Designing a minibinder against a bacterial TetR/AcrR family transcriptional regulator

Target sequence: MKTEEKAPPEEKKTYRQILDAAVEVFASKGYHSTRVDDIVKSSGTSKGAFYFYFPSKEKIFLSVVDDFANRLAEALEESIEQEEQGIQRVDAALQRCLRIFGKYRYLAKIFLIQAAGIGPAFEEKRMDIHSRFAQTIKVYLDQAIEEGDIPAIDTQVASLAWMGAINEVVIRWVLTGEPEPERSLPALRTILLRSVGVSESDIQKLEATQV

Starting binder, 74 residues: SREFFRRLFEGLQRDFDRVFEEIGGEDNPEARQLREMFDMLMQGFDEDEDDDPVVNLLIGYLMLFILQRLMELQ

Computed backbone of the complex, before any changes:
Amino acid sequence: MKTEEKAPPEEKKTYRQILDAAVEVFASKGYHSTRVDDIVKSSGTSKGAFYFYFPSKEKIFLSVVDDFANRLAEALEESIEQEEQGIQRVDAALQRCLRIFGKYRYLAKIFLIQAAGIGPAFEEKRMDIHSRFAQTIKVYLDQAIEEGDIPAIDTQVASLAWMGAINEVVIRWVLTGEPEPERSLPALRTILLRSVGVSESDIQKLEATQV
Amino acid sequence: SREFFRRLFEGLQRDFDRVFEEIGGEDNPEARQLREMFDMLMQGFDEDEDDDPVVNLLIGYLMLFILQRLMELQ
């Protein structure tokens, strides 16, 4: 079937098929040993379709990097979607982030501190991931304002301030060993919820239902 | 799945080692720094008991960028 007749959905399907095949072939053979023909065969598409989307093996490799960034963002969002209210979703997103970096010090060190040594393309994608997370928080804060659960605030500034506060506490712990996450992260969670006007009764309710 | 990530990361490790040898990486301070980061990621994955998909995706994301940077030193 030709991709031109079903532009957006068919293009996304064929693009996705080739990209998924590339990831699988890289997993089985490694990047260096992989040929375009290996990916074409694994994907069940044509060589013409491959080159339409990916001019070279280098270009599909870069697209795999982008795909991992997108999957990471999606996986973060999945832990949020199960909550009914915007405040619960904001809290779930906050706890997910704090738990990952509070448990995996080496990841926080590389992702938050050593990123410049990886290169400007990584730094651009790192900032993009941070922006997507902040935007998600902003959306849920806006919903909470609309529902009357918190007062009106500048939610774009609030979400960026949250990311800054989280980064500072985590970076300090990574560099110095203090404050330890088991103590600092529950305190930071409460501070951040208060900063956007979540009531004490709602904070207590959230703390009682999420460990 | 954990098995998928293990295969991917082991493949990336082999690619990293190949490029590292080709550029004389032991004599390149930047390459040695990239190896240290890559080794930390692999060790963290091997020791991880939780198999959290967000963690595995972050490890993969970082490994892919580290490999890309190493190849740029060629």

The site on the regulator was mostly helical, with a hydrophobic surface that included target F26, F61, V65, F68, L72, I110 and F122. Polar partners included target E24, H32, R96 and K103. The binder engaged it through three helices and the loop before helix 3. All structures and binding effects described here were computed, and none was tested by experiment. Each variant was built on the working design, the best one up to that point, and compared with it.

1. V19T changed a helix 1 residue with no stable target contact, and L57G a helix 3 leucine that lay against target F68, R71 and L72. The pair was predicted to diminish binding and was dropped. Binder T19 gained a hydrogen bond to target H32 while binder R18 lost its own, and the glycine only grazed target F68. Lost packing and glycine's poor helix propensity were plausible causes.

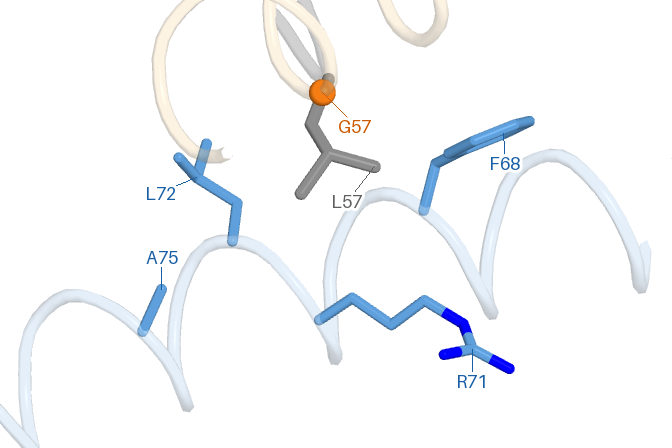
L57G is shown with the old side chain in gray, the new residue in orange, and target F68, R71, L72 and A75 in blue. Here and below, any dashes link polar atoms that lie close in one sampled model; the text goes by what most predictions agree on, which may be fewer bonds.

2. L8F and D15S in helix 1 came with D50E in the loop. The leucine had touched target F26, A27 and F68; binder D15 had contacted target G30 and hydrogen-bonded to the backbone of target Y31 and H32; binder D50 had formed a salt bridge with target K103. Predicted binding was essentially unchanged, so the working design stood. The replacements kept the main interactions, which may explain the tolerance.

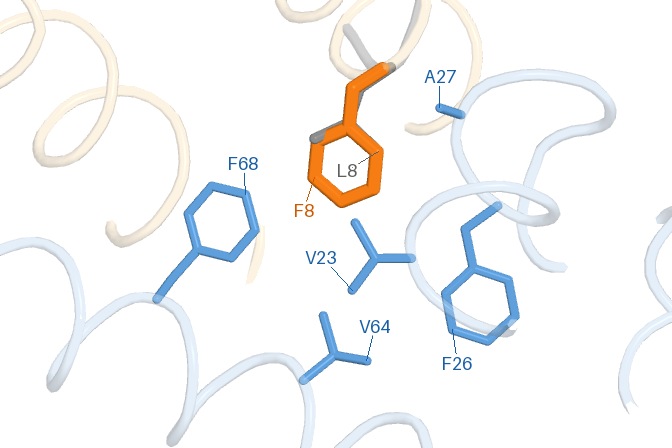
L8F is shown among target V23, F26, A27, V64 and F68.

3. F4Y, D52Y and Q68E altered, respectively, helix 1 packing against target V23 and A27, a loop salt bridge to target R96, and helix 3 packing against target F61 and L62. They were predicted to diminish binding sharply and were discarded. The variant could not be placed reliably on the target, so its contacts offered no explanation.

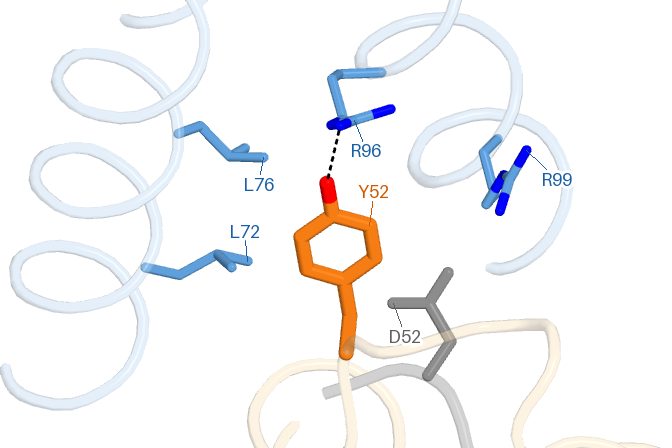
D52Y is shown with target L72, L76, R96 and R99.

4. L8F, at the leucine facing target F26, A27 and F68, was paired with M40Q, at a helix 2 methionine resting on target I110. This combination was predicted to boost binding and became the working design. The phenylalanine kept the same partners, the glutamine only brushed the target, and binder I59 gained contact with target L107. The larger ring may have filled its hydrophobic patch better, but neither substitution was tested alone.

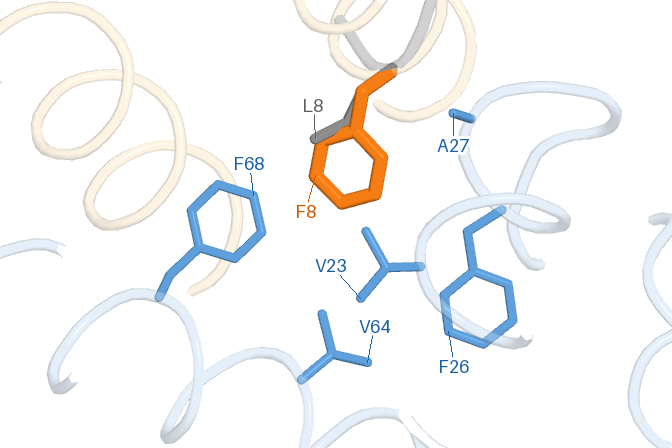
L8F appears beside target F26, A27 and F68.

5. D15N and D50E changed the aspartates that bonded to the target Y31 and H32 backbone and to target K103, while R69Q changed a helix 3 arginine lying against target I118. The prediction was diminished binding, and none was kept. The salt bridge survived, but binder N15 lost the backbone hydrogen bonds, and packing on target I118 receded. Either loss could have mattered; serine had preserved those bonds in variant 2.

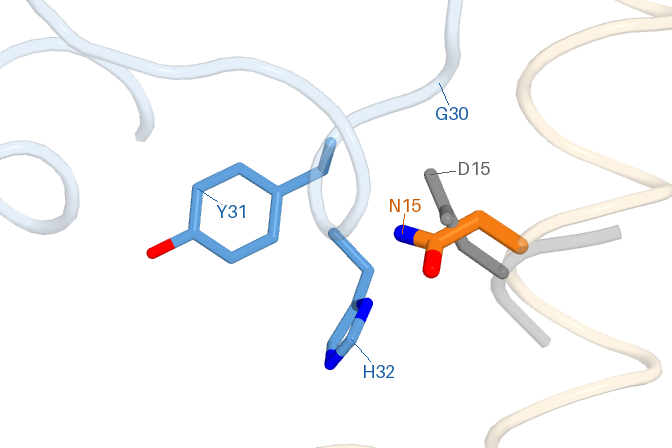
D15N is shown with target G30, Y31 and H32.

6. In helix 3, L64G removed a leucine touching target F61, V65 and F68, and I66K replaced an isoleucine touching target I118. Predicted binding was greatly diminished, and both were rejected. No dependable bound arrangement emerged. Emptying one hydrophobic contact while putting a charge at another was a likely cause.

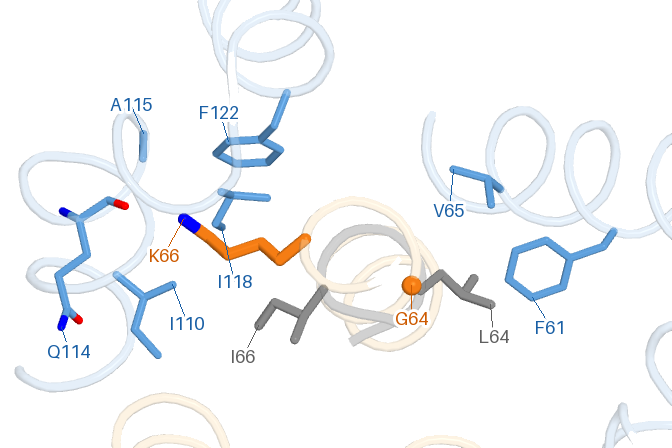
L64G and I66K are overlaid on the earlier design's pose, near target F61, V65, I118 and F122.

7. F8M, M37V and L64V spanned all three helices. The phenylalanine had met target F26, A27 and F68; the methionine, target I110, Q114 and I118; and the leucine, target F61, V65 and F68. The set was predicted to diminish binding severely and was not retained. Binder M8 no longer reached target F26, and binder V37 kept only target I110, although binder V64 held its partners. Smaller side chains probably left the interface underfilled.

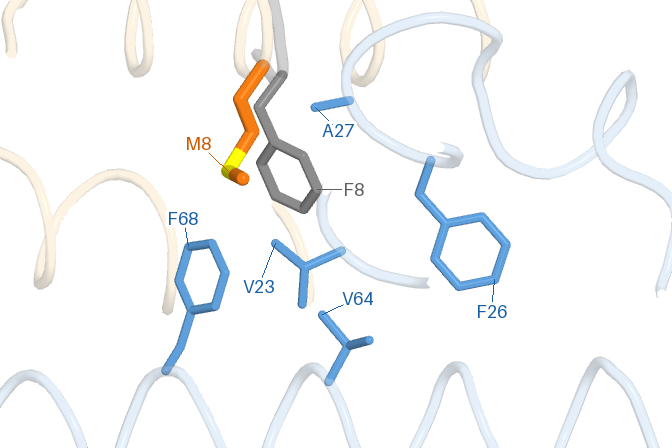
F8M is shown among target V23, F26, A27, V64 and F68.

8. F65M alone replaced a helix 3 ring that contacted target V65, A121, F122 and K125. It was predicted to boost binding and was carried forward. The methionine retained only target F122 and K125, and binder Y61 lost contact with target F122, so the contacts did not explain the gain. A flexible side chain may simply have fitted with less strain.

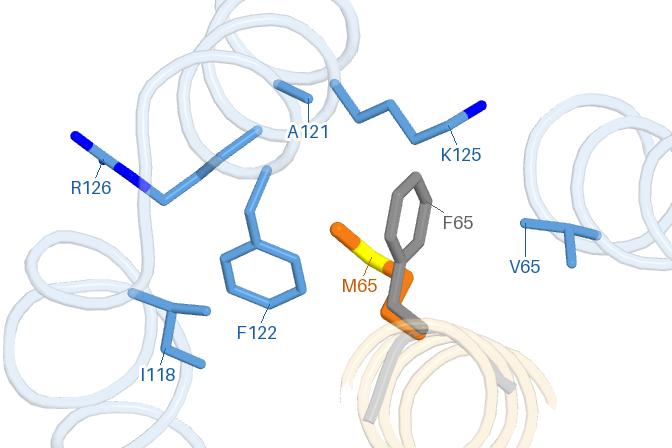
F65M is shown with target V65, A121, F122 and K125.

9. V54I and Y61D both fell in helix 3, where the valine had nestled among target L72, A75, L76, R96 and I100, and the tyrosine among target V65, F68, A69 and I129. Together they were predicted to diminish binding markedly and were set aside. The isoleucine lost target L72 and I100, and the aspartate lost target V65 and I129. A charge in hydrophobic surroundings was probably costly, though the bulkier isoleucine may also have fitted poorly.

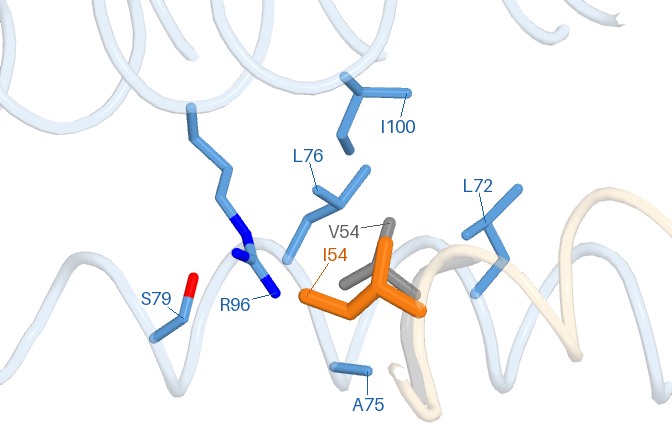
V54I is shown among target L72, A75, L76, R96 and I100.

10. G11S in helix 1 and G60A in helix 3 replaced glycines that skimmed target G30 and F68, respectively, while D48M replaced a loop aspartate hydrogen-bonded to target Y104. Predicted binding held about level, and the working design stayed. The serine bonded to the backbone of target F26 and G30, the alanine met target F68, and the methionine touched target Y104 without the hydrogen bond. Gains and losses may have cancelled.

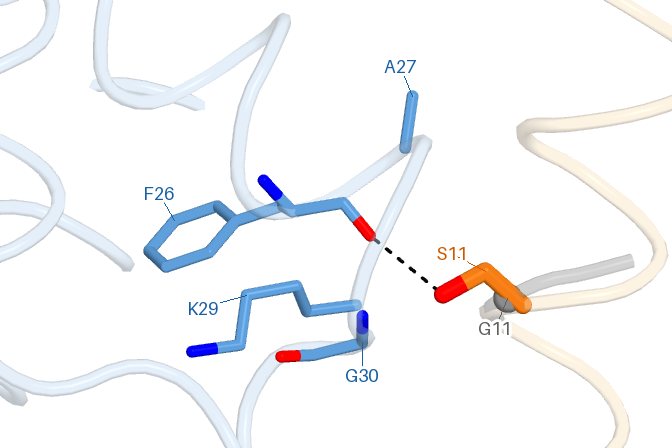
G11S is shown beside target F26, A27, K29 and G30.

11. R14K changed a helix 1 arginine in faint contact with target S28, K29 and G30. It came with D52L, at the salt bridge to target R96, and L64Q, at the leucine against target F61, V64, V65 and F68. The three were predicted to diminish binding and were dropped. The lysine found no stable partner, the salt bridge vanished, and the glutamine kept only target V65. Both the missing charge pair and a polar group on a hydrophobic patch could have contributed.

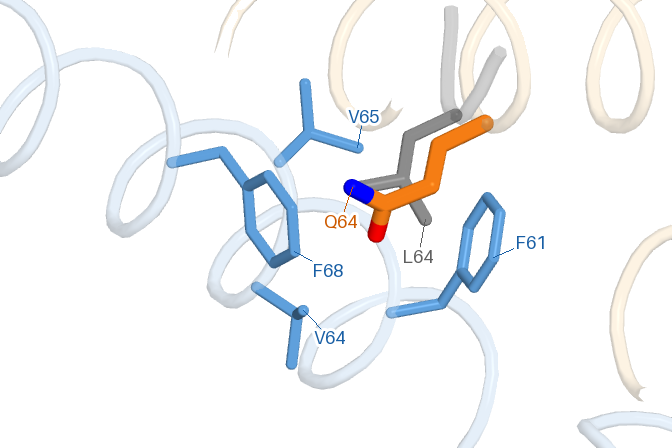
L64Q is shown with target F61, V64, V65 and F68.

12. Q68L replaced the helix 3 glutamine lying against target F61 and L62. It made little difference to predicted binding and was not adopted. The leucine kept both partners and added target V65, suggesting that extra hydrophobic contact here was worth little by itself.

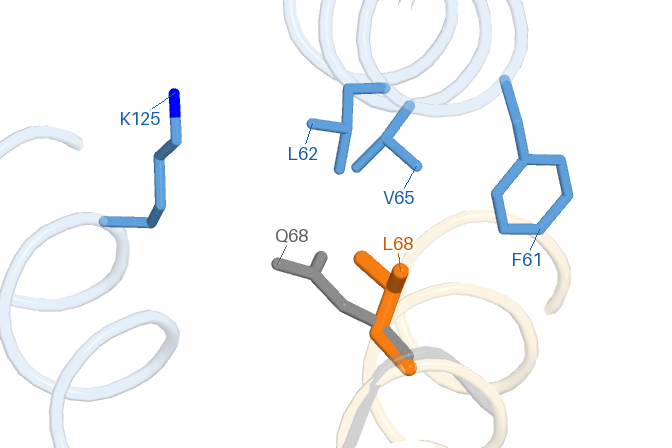
Q68L is shown near target F61, L62, V65 and K125.

13. Y61F, L64M and Q68L ran along one face of helix 3. The tyrosine had touched target V65, F68, A69 and I129; the leucine, target F61, V64, V65 and F68; and the glutamine, target F61 and L62. A boost in binding was predicted, and all three entered the working design. Binder F61 gave up target F68 but gained target F122 and K125, while the other two kept their partners. Binder F5 and L12 also gained contacts with target F68 and F61, respectively. Since Q68L alone had been neutral, the benefit probably involved Y61F, L64M or the combination.

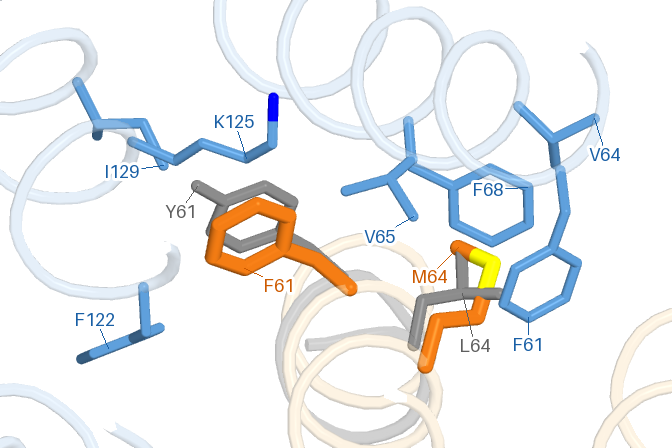
Y61F and L64M are shown among target F61, V64, V65, F68, F122, K125 and I129.

14. M64I changed the helix 3 methionine that sat against target F61, V64, V65 and F68. This single substitution was predicted to diminish binding, so methionine stayed. The isoleucine lost target V64, and contacts elsewhere shifted both ways. Branching close to the backbone probably suited this patch less well than a longer, flexible chain.

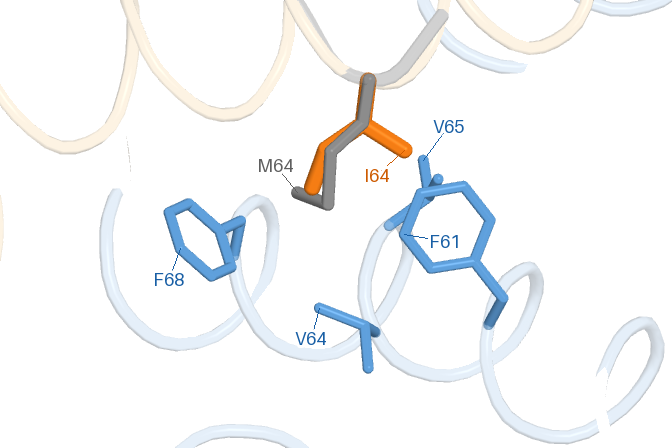
M64I is shown with target F61, V64, V65 and F68.

15. L62I altered a helix 3 leucine in contact with target I110, F111 and F122. Predicted binding scarcely moved, and leucine was retained. The isoleucine lost target F111 while binder V55 gained target I100, possibly an even trade.

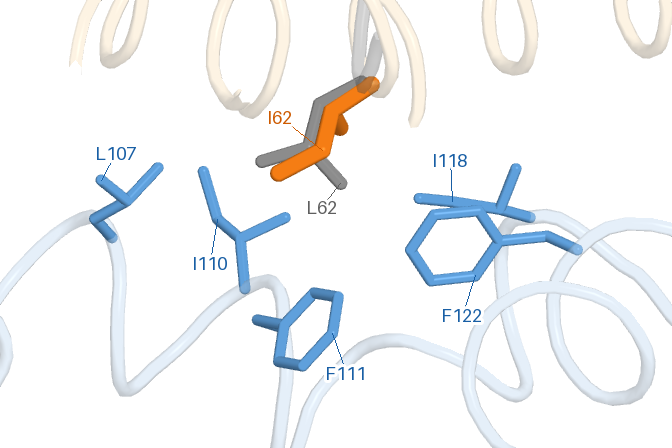
L62I is shown among target L107, I110, F111, I118 and F122.

The best design was variant 13, which carried L8F, M40Q, Y61F, L64M, F65M and Q68L. Together these were predicted to boost binding greatly over the start, with a confidently modeled interface.

Final binder: SREFFRRFFEGLQRDFDRVFEEIGGEDNPEARQLREMFDQLMQGFDEDEDDDPVVNLLIGFLMMMILLRLMELQ

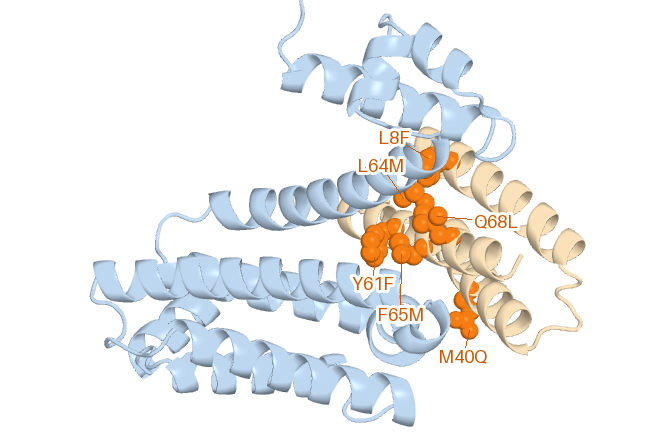
The final complex is shown with the target in pale blue, the binder in pale orange, and side chains that differ from the start as orange spheres.

The predictions favored a well-filled hydrophobic interface centered on binder helix 3: valine at 54, leucines at 57 and 58, phenylalanine at 61, leucine or isoleucine at 62, and flexible methionines at 64 and 65. Binder F8 and M37 extended that packing. Around it, the favored designs kept hydrogen bonds from binder position 15 to the target backbone, and acidic residues at binder 50 and 52 opposite target K103 and R96.

Single substitutions supported methionine over isoleucine at binder 64 and over phenylalanine at 65. Less directly, combined substitutions argued against glycine at binder 57 or 64, smaller side chains at 8 and 37, charge at 61 or 66, valine or glutamine at 64, and loss of the polar bonds at 15 and 52.